# Mutating a minibinder against a bacterial FeoA-like protein

The starting design was a helical minibinder of 86 residues, and modelling could not place it reliably on its target, a bacterial ferrous iron transporter FeoA-like domain-containing protein. The structures and binding effects described here, however plausible, were computed and not measured.

Target sequence: MKTLRDAKVGDTVTVVKLHGEGAVKRRIMDMGITKGVALHVRKVAPLGDPMELNVRGYELSVRKADAEMIEIA

Starting binder sequence: SMKEYVKELLDFLVEVDPDKPIPGLSDAQKPLREMKRYMNKYGVSKKEIKAAKDEVLEKLKGMDDDEDMGAAMFSTLDKLIERAKQ

Predicted complex (target, then binder):
Amino acid sequence: MKTLRDAKVGDTVTVVKLHGEGAVKRRIMDMGITKGVALHVRKVAPLGDPMELNVRGYELSVRKADAEMIEIA
Amino acid sequence: SMKEYVKELLDFLVEVDPDKPIPGLSDAQKPLREMKRYMNKYGVSKKEIKAAKDEVLEKLKGMDDDEDMGAAMFSTLDKLIERAKQ
């Protein structure tokens, strides 16, 4: 399973599925990260946390633990 | 419930002025404000946004999965913006 955690700076990826339970899944959905959306990876901090994304033209930071729950293609 | 939550987010989207400072925006309200900015940029009327809200809420009636509900909301709004860009 490929997740957002595996993406590299400069990648544009498409969300396939959200994994995780309850509050984690809701937090990810609240950020606008849902099935079919394109995510552009702008930066990844040296420790992999956080990742800086562009989604629909706005900037979004995603924690490593949440990125592991976001399946991509 | 997720259906009630989505309705609250859409009510916010309909009424928000994206150019006015709004303290205390939630993580869910931030992307919706940005989407409103694009809707205004491309000339989407408030009436059209309300129609998209009604479309989303109607779609939710047949859904049980929170992920599908969130995807339906954002997908519908994305399509509205994309049509307006053309």

Each round mutated the template, meaning the best design up to that point, and was judged against it.

## Round 1: Pro31Met and Glu34His

Once Pro31Met and Glu34His were made in helix 2, the predicted interaction with the target was greatly strengthened. The binder now had a defined pose, with its Met31 against target Val55 and Tyr58. Its His34 lay along target Arg56, Gly57 and Tyr58 and hydrogen-bonded to the Arg56 backbone.

Methionine suits such a hydrophobic patch, and removing proline may also have steadied the helix, but neither mutation was tested alone. This variant became the template.

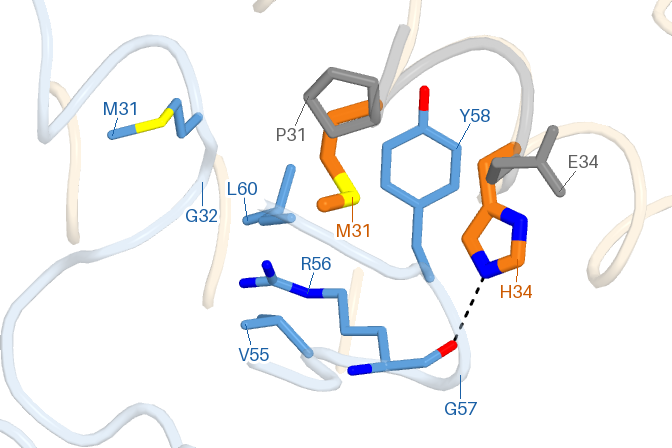
Pro31Met and Glu34His near target Val55, Arg56 and Tyr58, with old side chains gray, new ones orange and target residues blue. Here and below, any dashes link polar atoms that lie close in one sampled model; a bond that most other predictions lack is treated as absent in the text.

## Round 2: Ala71Ser and Asp78Gly

With Ala71Ser and Asp78Gly in helix 4, the binder was predicted to hold the target far less firmly, and it lost its defined pose. In the template, Ala71 had only grazed target Thr34 and Lys35, whereas Asp78 had formed a salt bridge with target Arg56. Glycine removes that charge and tends to destabilize helices, making it the likelier cause. The template was kept.

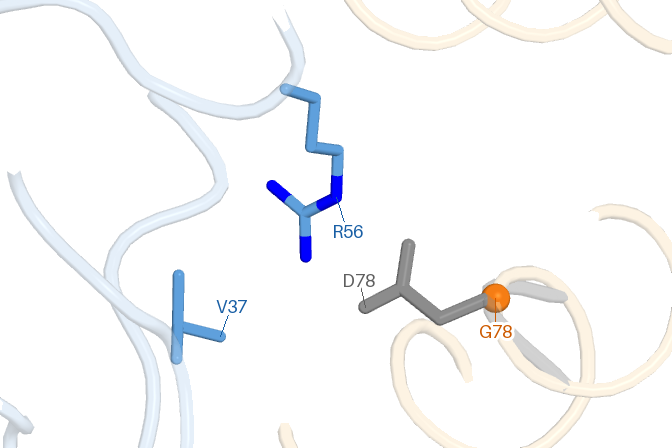
Asp78Gly, overlaid on the template's pose, with target Val37 and Arg56.

## Round 3: Met2Trp and Ala71His

Met2Trp in helix 1 and Ala71His in helix 4 sent predicted binding downward. Binder Trp2 kept methionine's contact with target Met29 and added Arg26, while binder His71 pressed against target Lys35 and hydrogen-bonded to its backbone. These added contacts did not explain the decline, and neither mutation was retained.

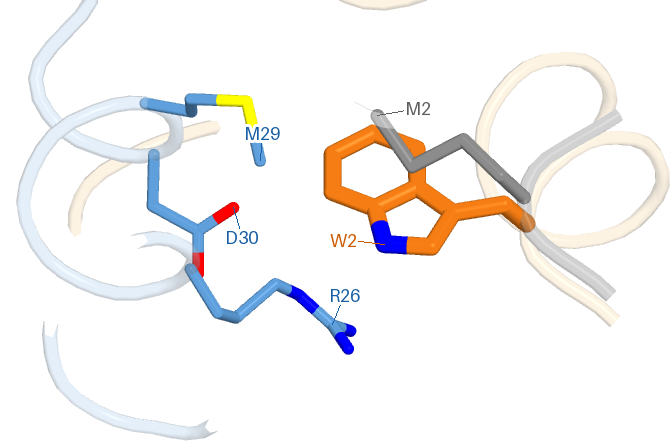
Met2Trp beside target Arg26, Met29 and Asp30.

## Round 4: His34Phe and Ala71Leu

His34Phe and Ala71Leu were predicted to disfavor complex formation. Binder Phe34 covered the same three target residues as histidine, but its ring could not hydrogen-bond to the Arg56 backbone. That loss may have outweighed the closer packing of binder Leu71 on target Thr34 and Lys35, and a new contact between binder Met2 and target Arg26. The template stood.

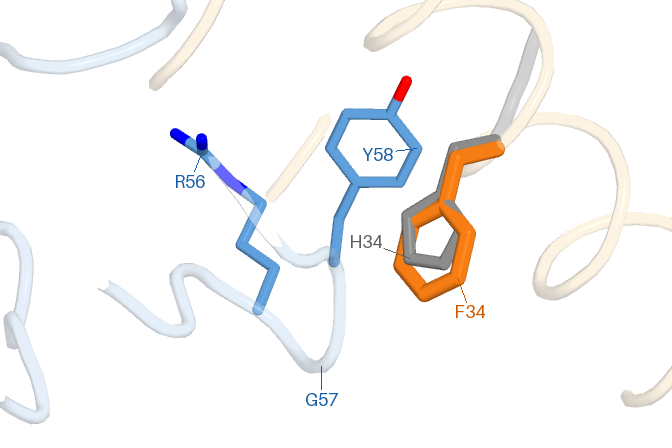
His34Phe with target Arg56, Gly57 and Tyr58.

## Round 5: Met2Gln

The expected effect of Met2Gln on affinity was detrimental. Binder Met2 had rested on target Met29, whereas the more polar glutamine found no lasting partner. Although some packing appeared elsewhere, binder Glu67 lost its contacts with target Leu18 and Lys25, so the cost may have extended beyond the mutated site. Methionine stayed.

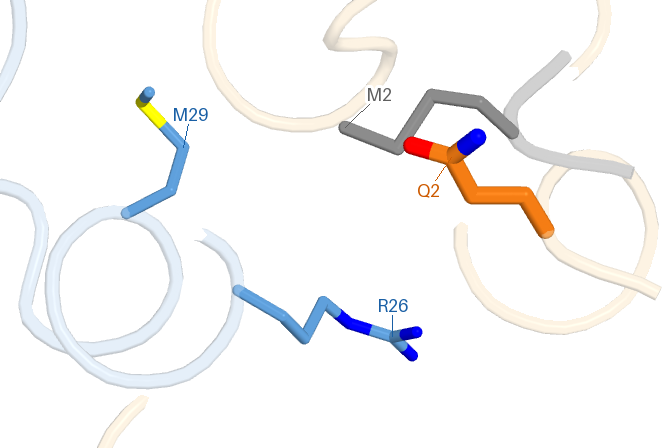
Met2Gln near target Arg26 and Met29.

## Round 6: Asp27Ser and Ala28Ser

Once Asp27Ser and Ala28Ser were made in helix 2, the modelled interaction was undermined. Binder Ser27 sat closer against target Asp30 and Met31 than aspartate had. Binder Ser28 kept the backbone hydrogen bond with target Asp30 but exchanged alanine's packing for further hydrogen bonds. Meanwhile, binder Tyr5 lost its own bond to Asp30, suggesting competition for one partner. Both mutations were dropped.

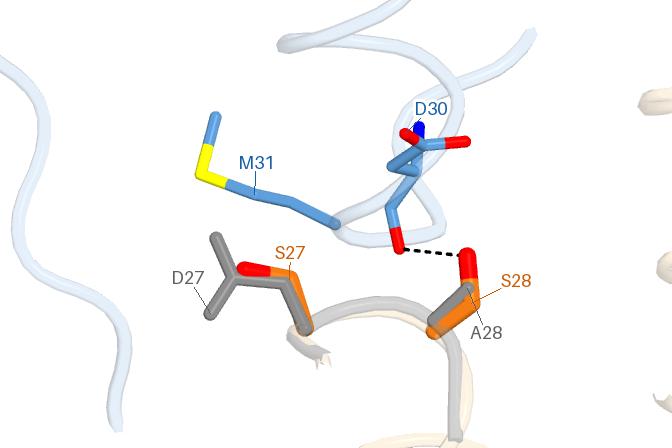
Asp27Ser and Ala28Ser beside target Asp30 and Met31.

## Round 7: Leu13Val and Ala71Ser

With Leu13Val and Ala71Ser, the binder was predicted to hold the target about as firmly as before, and the template was unchanged. Binder position 13, in helix 1, made no lasting target contact with either side chain, and Ser71 brushed target Thr34 and Lys35 as alanine had. This apparent tolerance of serine pointed to Asp78Gly as the main problem in round 2.

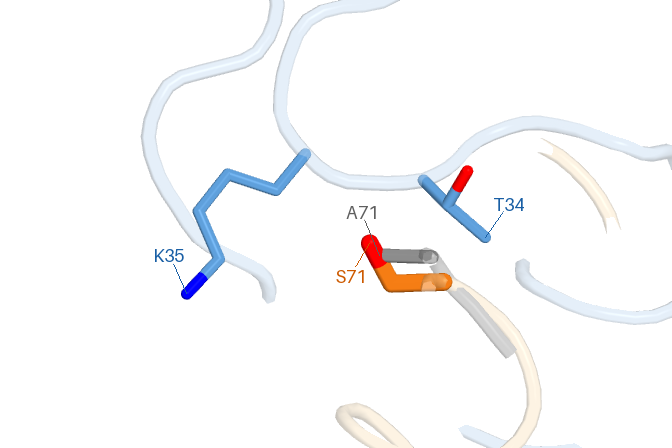
Ala71Ser with target Thr34 and Lys35.

## Round 8: Tyr38Gln and Glu67Tyr

Tyr38Gln and Glu67Tyr moved predicted binding upward. In helix 4, binder Glu67 had touched target Leu18, hydrogen-bonded to its backbone and formed a salt bridge with Lys25. Tyrosine instead spread across target Leu18, Lys25, Met29 and Thr34 and bonded to the Lys35 backbone, as suits an aromatic ring tipped with a hydroxyl.

In helix 2, binder Tyr38 had skimmed target Arg56 and Gly57, while glutamine skimmed only Arg56. Either mutation could have contributed, and both entered the template.

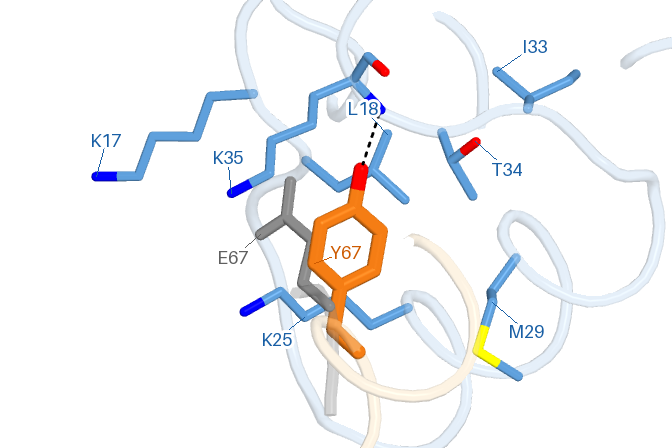
Glu67Tyr among target Leu18, Lys25, Met29, Thr34 and Lys35.

## Round 9: Ala51Lys and Tyr67Glu

Ala51Lys and Tyr67Glu were predicted to leave complex formation essentially unaffected. Binder position 51, in helix 3, had no steady target contact before or after. Binder Glu67 recovered its earlier contacts, Tyr5 gained packing on target Asp30, and Ala71 lost packing on target Thr34.

Glutamate's polar interactions thus seemed a fair substitute for tyrosine's broad packing, which cautioned against crediting round 8 to tyrosine alone. The template kept Ala51 and Tyr67.

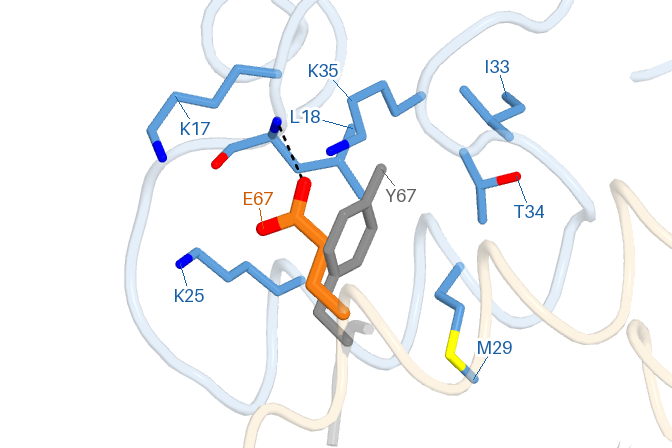
Tyr67Glu among target Leu18, Lys25, Met29, Thr34 and Lys35.

## Round 10: Met31His and Tyr67Phe

The computed effect of Met31His and Tyr67Phe on affinity was severely detrimental. Binder His31 hydrogen-bonded to target Arg56 and the backbone of target Met31, but gave up Val55, and binder His34 stopped packing against Arg56. Binder Phe67, lacking the hydroxyl, lost the bond to target Lys35 and touched only Leu18 and Thr34. Poorer packing at both sites was a plausible cause, and the pair was discarded.

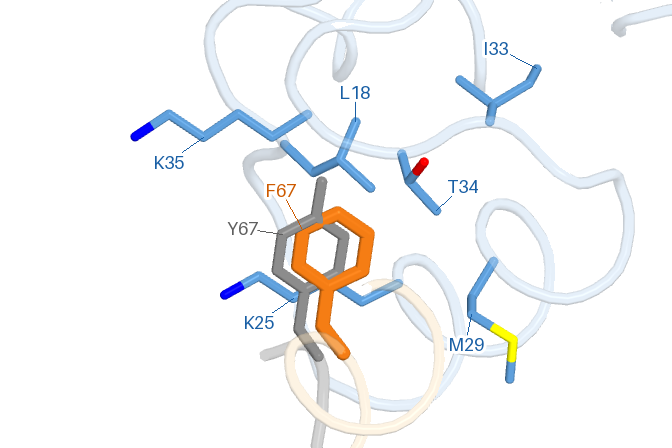
Tyr67Phe with target Leu18, Lys25, Met29, Thr34 and Lys35.

## Round 11: Met31Glu and Tyr67Thr

Once Met31Glu and Tyr67Thr were made, the predicted interaction was badly undermined, and no reliable pose remained. Glutamate would bring a charge to the hydrophobic patch at target Val55 and Tyr58, and threonine was probably too short to replace tyrosine's contacts. Their effects could not be separated, and the template was retained.

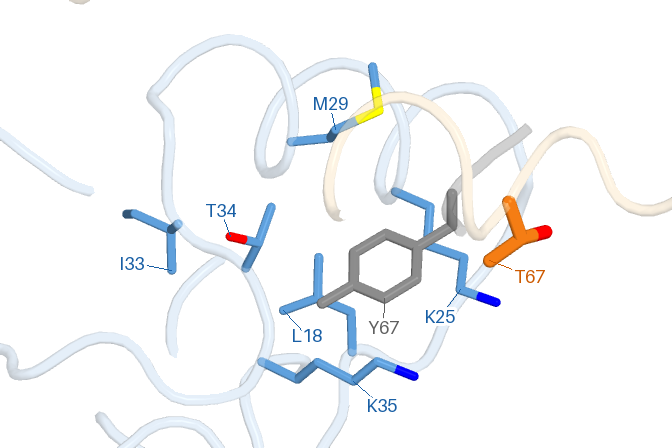
Tyr67Thr, overlaid on the template's pose, near target Leu18, Lys25, Met29 and Lys35.

## Round 12: Ala28Leu

With Ala28Leu, the modelled binder held the target less firmly. Leucine preserved alanine's packing and backbone hydrogen bond with target Asp30, but binder Tyr5 lost its contacts with target Arg26 and Asp30. The larger side chain may have crowded that tyrosine out of place. Alanine was kept.

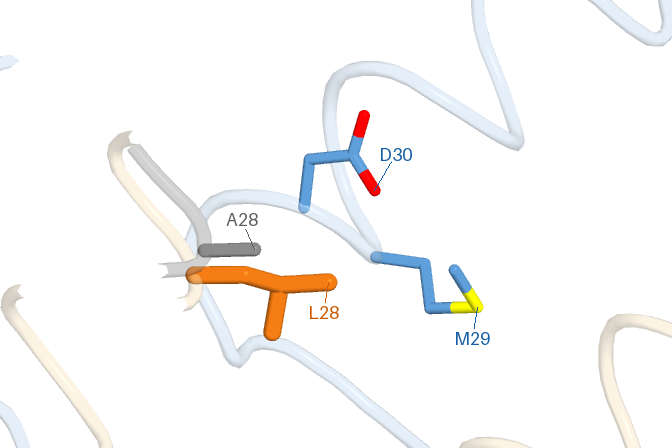
Ala28Leu beside target Met29 and Asp30.

## Round 13: Met35Glu

For Met35Glu in helix 2, the direction of predicted binding was downward. Both side chains lay against target Arg56, but glutamate formed no salt bridge despite its opposite charge. It may have paid the cost of shedding water without compensation, whereas methionine can pack along arginine's hydrocarbon stem. The mutation was not carried forward.

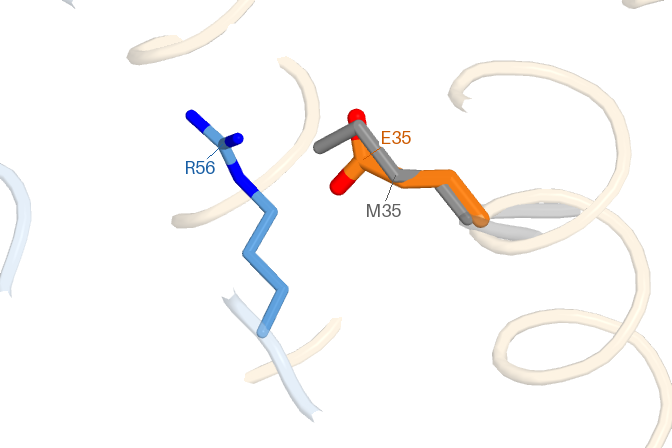
Met35Glu next to target Arg56.

## Round 14: Tyr5Lys and His34Asp

Tyr5Lys and His34Asp were predicted to disfavor complex formation strongly, and the binder could no longer be placed with confidence. In helix 1, Tyr5 had leaned on target Arg26 and hydrogen-bonded to Asp30, and lysine might be repelled by that arginine. Aspartate lacked the ring that binder His34 had laid against target Arg56 and Tyr58. Either change could have been responsible, and neither was kept.

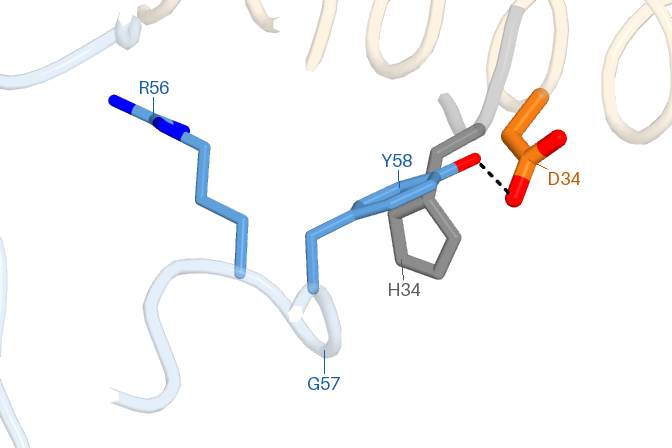
His34Asp with target Arg56, Gly57 and Tyr58.

## Round 15: Ala28Gln and Phe74Leu

The expected effect of Ala28Gln and Phe74Leu on affinity was strongly detrimental. Binder Gln28 still touched target Asp30 but lost the hydrogen bond between their backbones. In helix 4, Leu74 met target Gly32 as phenylalanine had, although a flat ring may cover the exposed backbone at a glycine better. The share of each mutation was unresolved, and the template stood.

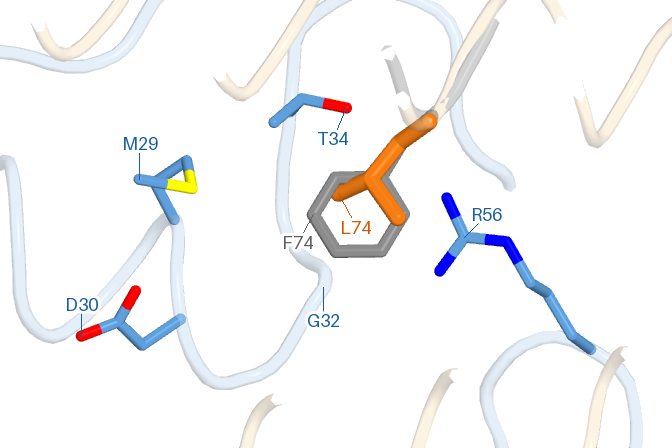
Phe74Leu near target Met29, Gly32, Thr34 and Arg56.

## Round 16: Gly70Met

Once Gly70Met was made in helix 4, the predicted interaction was strengthened. Glycine had scarcely reached target Met29 and Thr34, whereas methionine settled against Met29, which binder Met2 no longer touched. The new side chain probably filled a hydrophobic gap, and replacing glycine may also have stabilized the helix. This variant became the template.

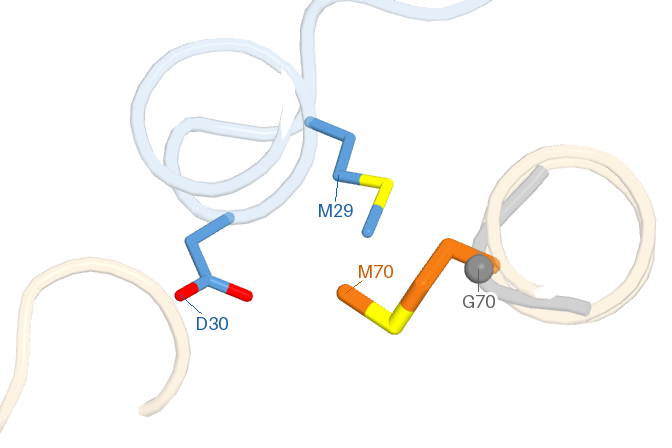
Gly70Met beside target Met29 and Asp30.

## The final design and what the target wants

The best design was that of round 16, carrying Pro31Met, Glu34His, Tyr38Gln, Glu67Tyr and Gly70Met. Its predicted binding was far better than that of the starting design, and its interface was modelled with confidence.

Final binder sequence: SMKEYVKELLDFLVEVDPDKPIPGLSDAQKMLRHMKRQMNKYGVSKKEIKAAKDEVLEKLKGMDDDYDMMAAMFSTLDKLIERAKQ

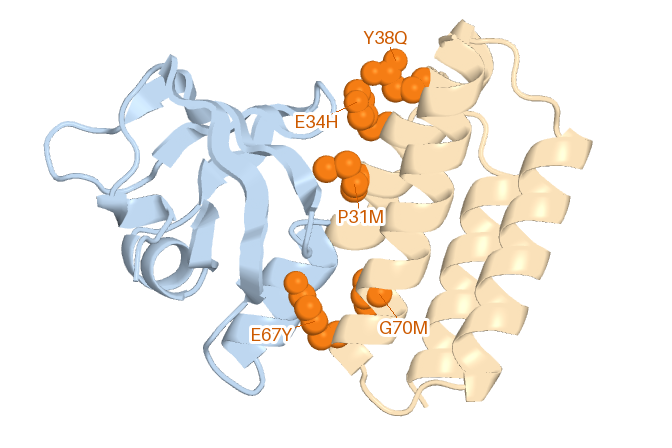
The whole final complex, with the target pale blue, the binder pale orange and side chains that differ from the start as orange spheres.

On binder helix 2, the predictions favored hydrophobic methionine at position 31 against target Val55 and Tyr58, and another at 35 along target Arg56. Position 34 suited histidine, which could both pack and hydrogen-bond. Position 28 suited a small alanine, which preserved the backbone bond to target Asp30 and left binder Tyr5 in contact with target Arg26 and Asp30.

On helix 4, they favored methionine over glycine at position 70, against target Met29. Paired mutations gave less direct support for aromatic Phe74 over target Gly32 and for acidic Asp78 opposite target Arg56. Binder position 67 accepted tyrosine or glutamate, each bonding to the target's backbone, and the better designs kept position 71 small.

The predictions disfavored variants with polar or charged replacements for the interface methionines, larger residues at binder position 28, or glycine in place of the salt bridge at 78. Extra hydrogen bonds or packing were no guarantee of better predicted binding, especially when existing contacts were lost in exchange.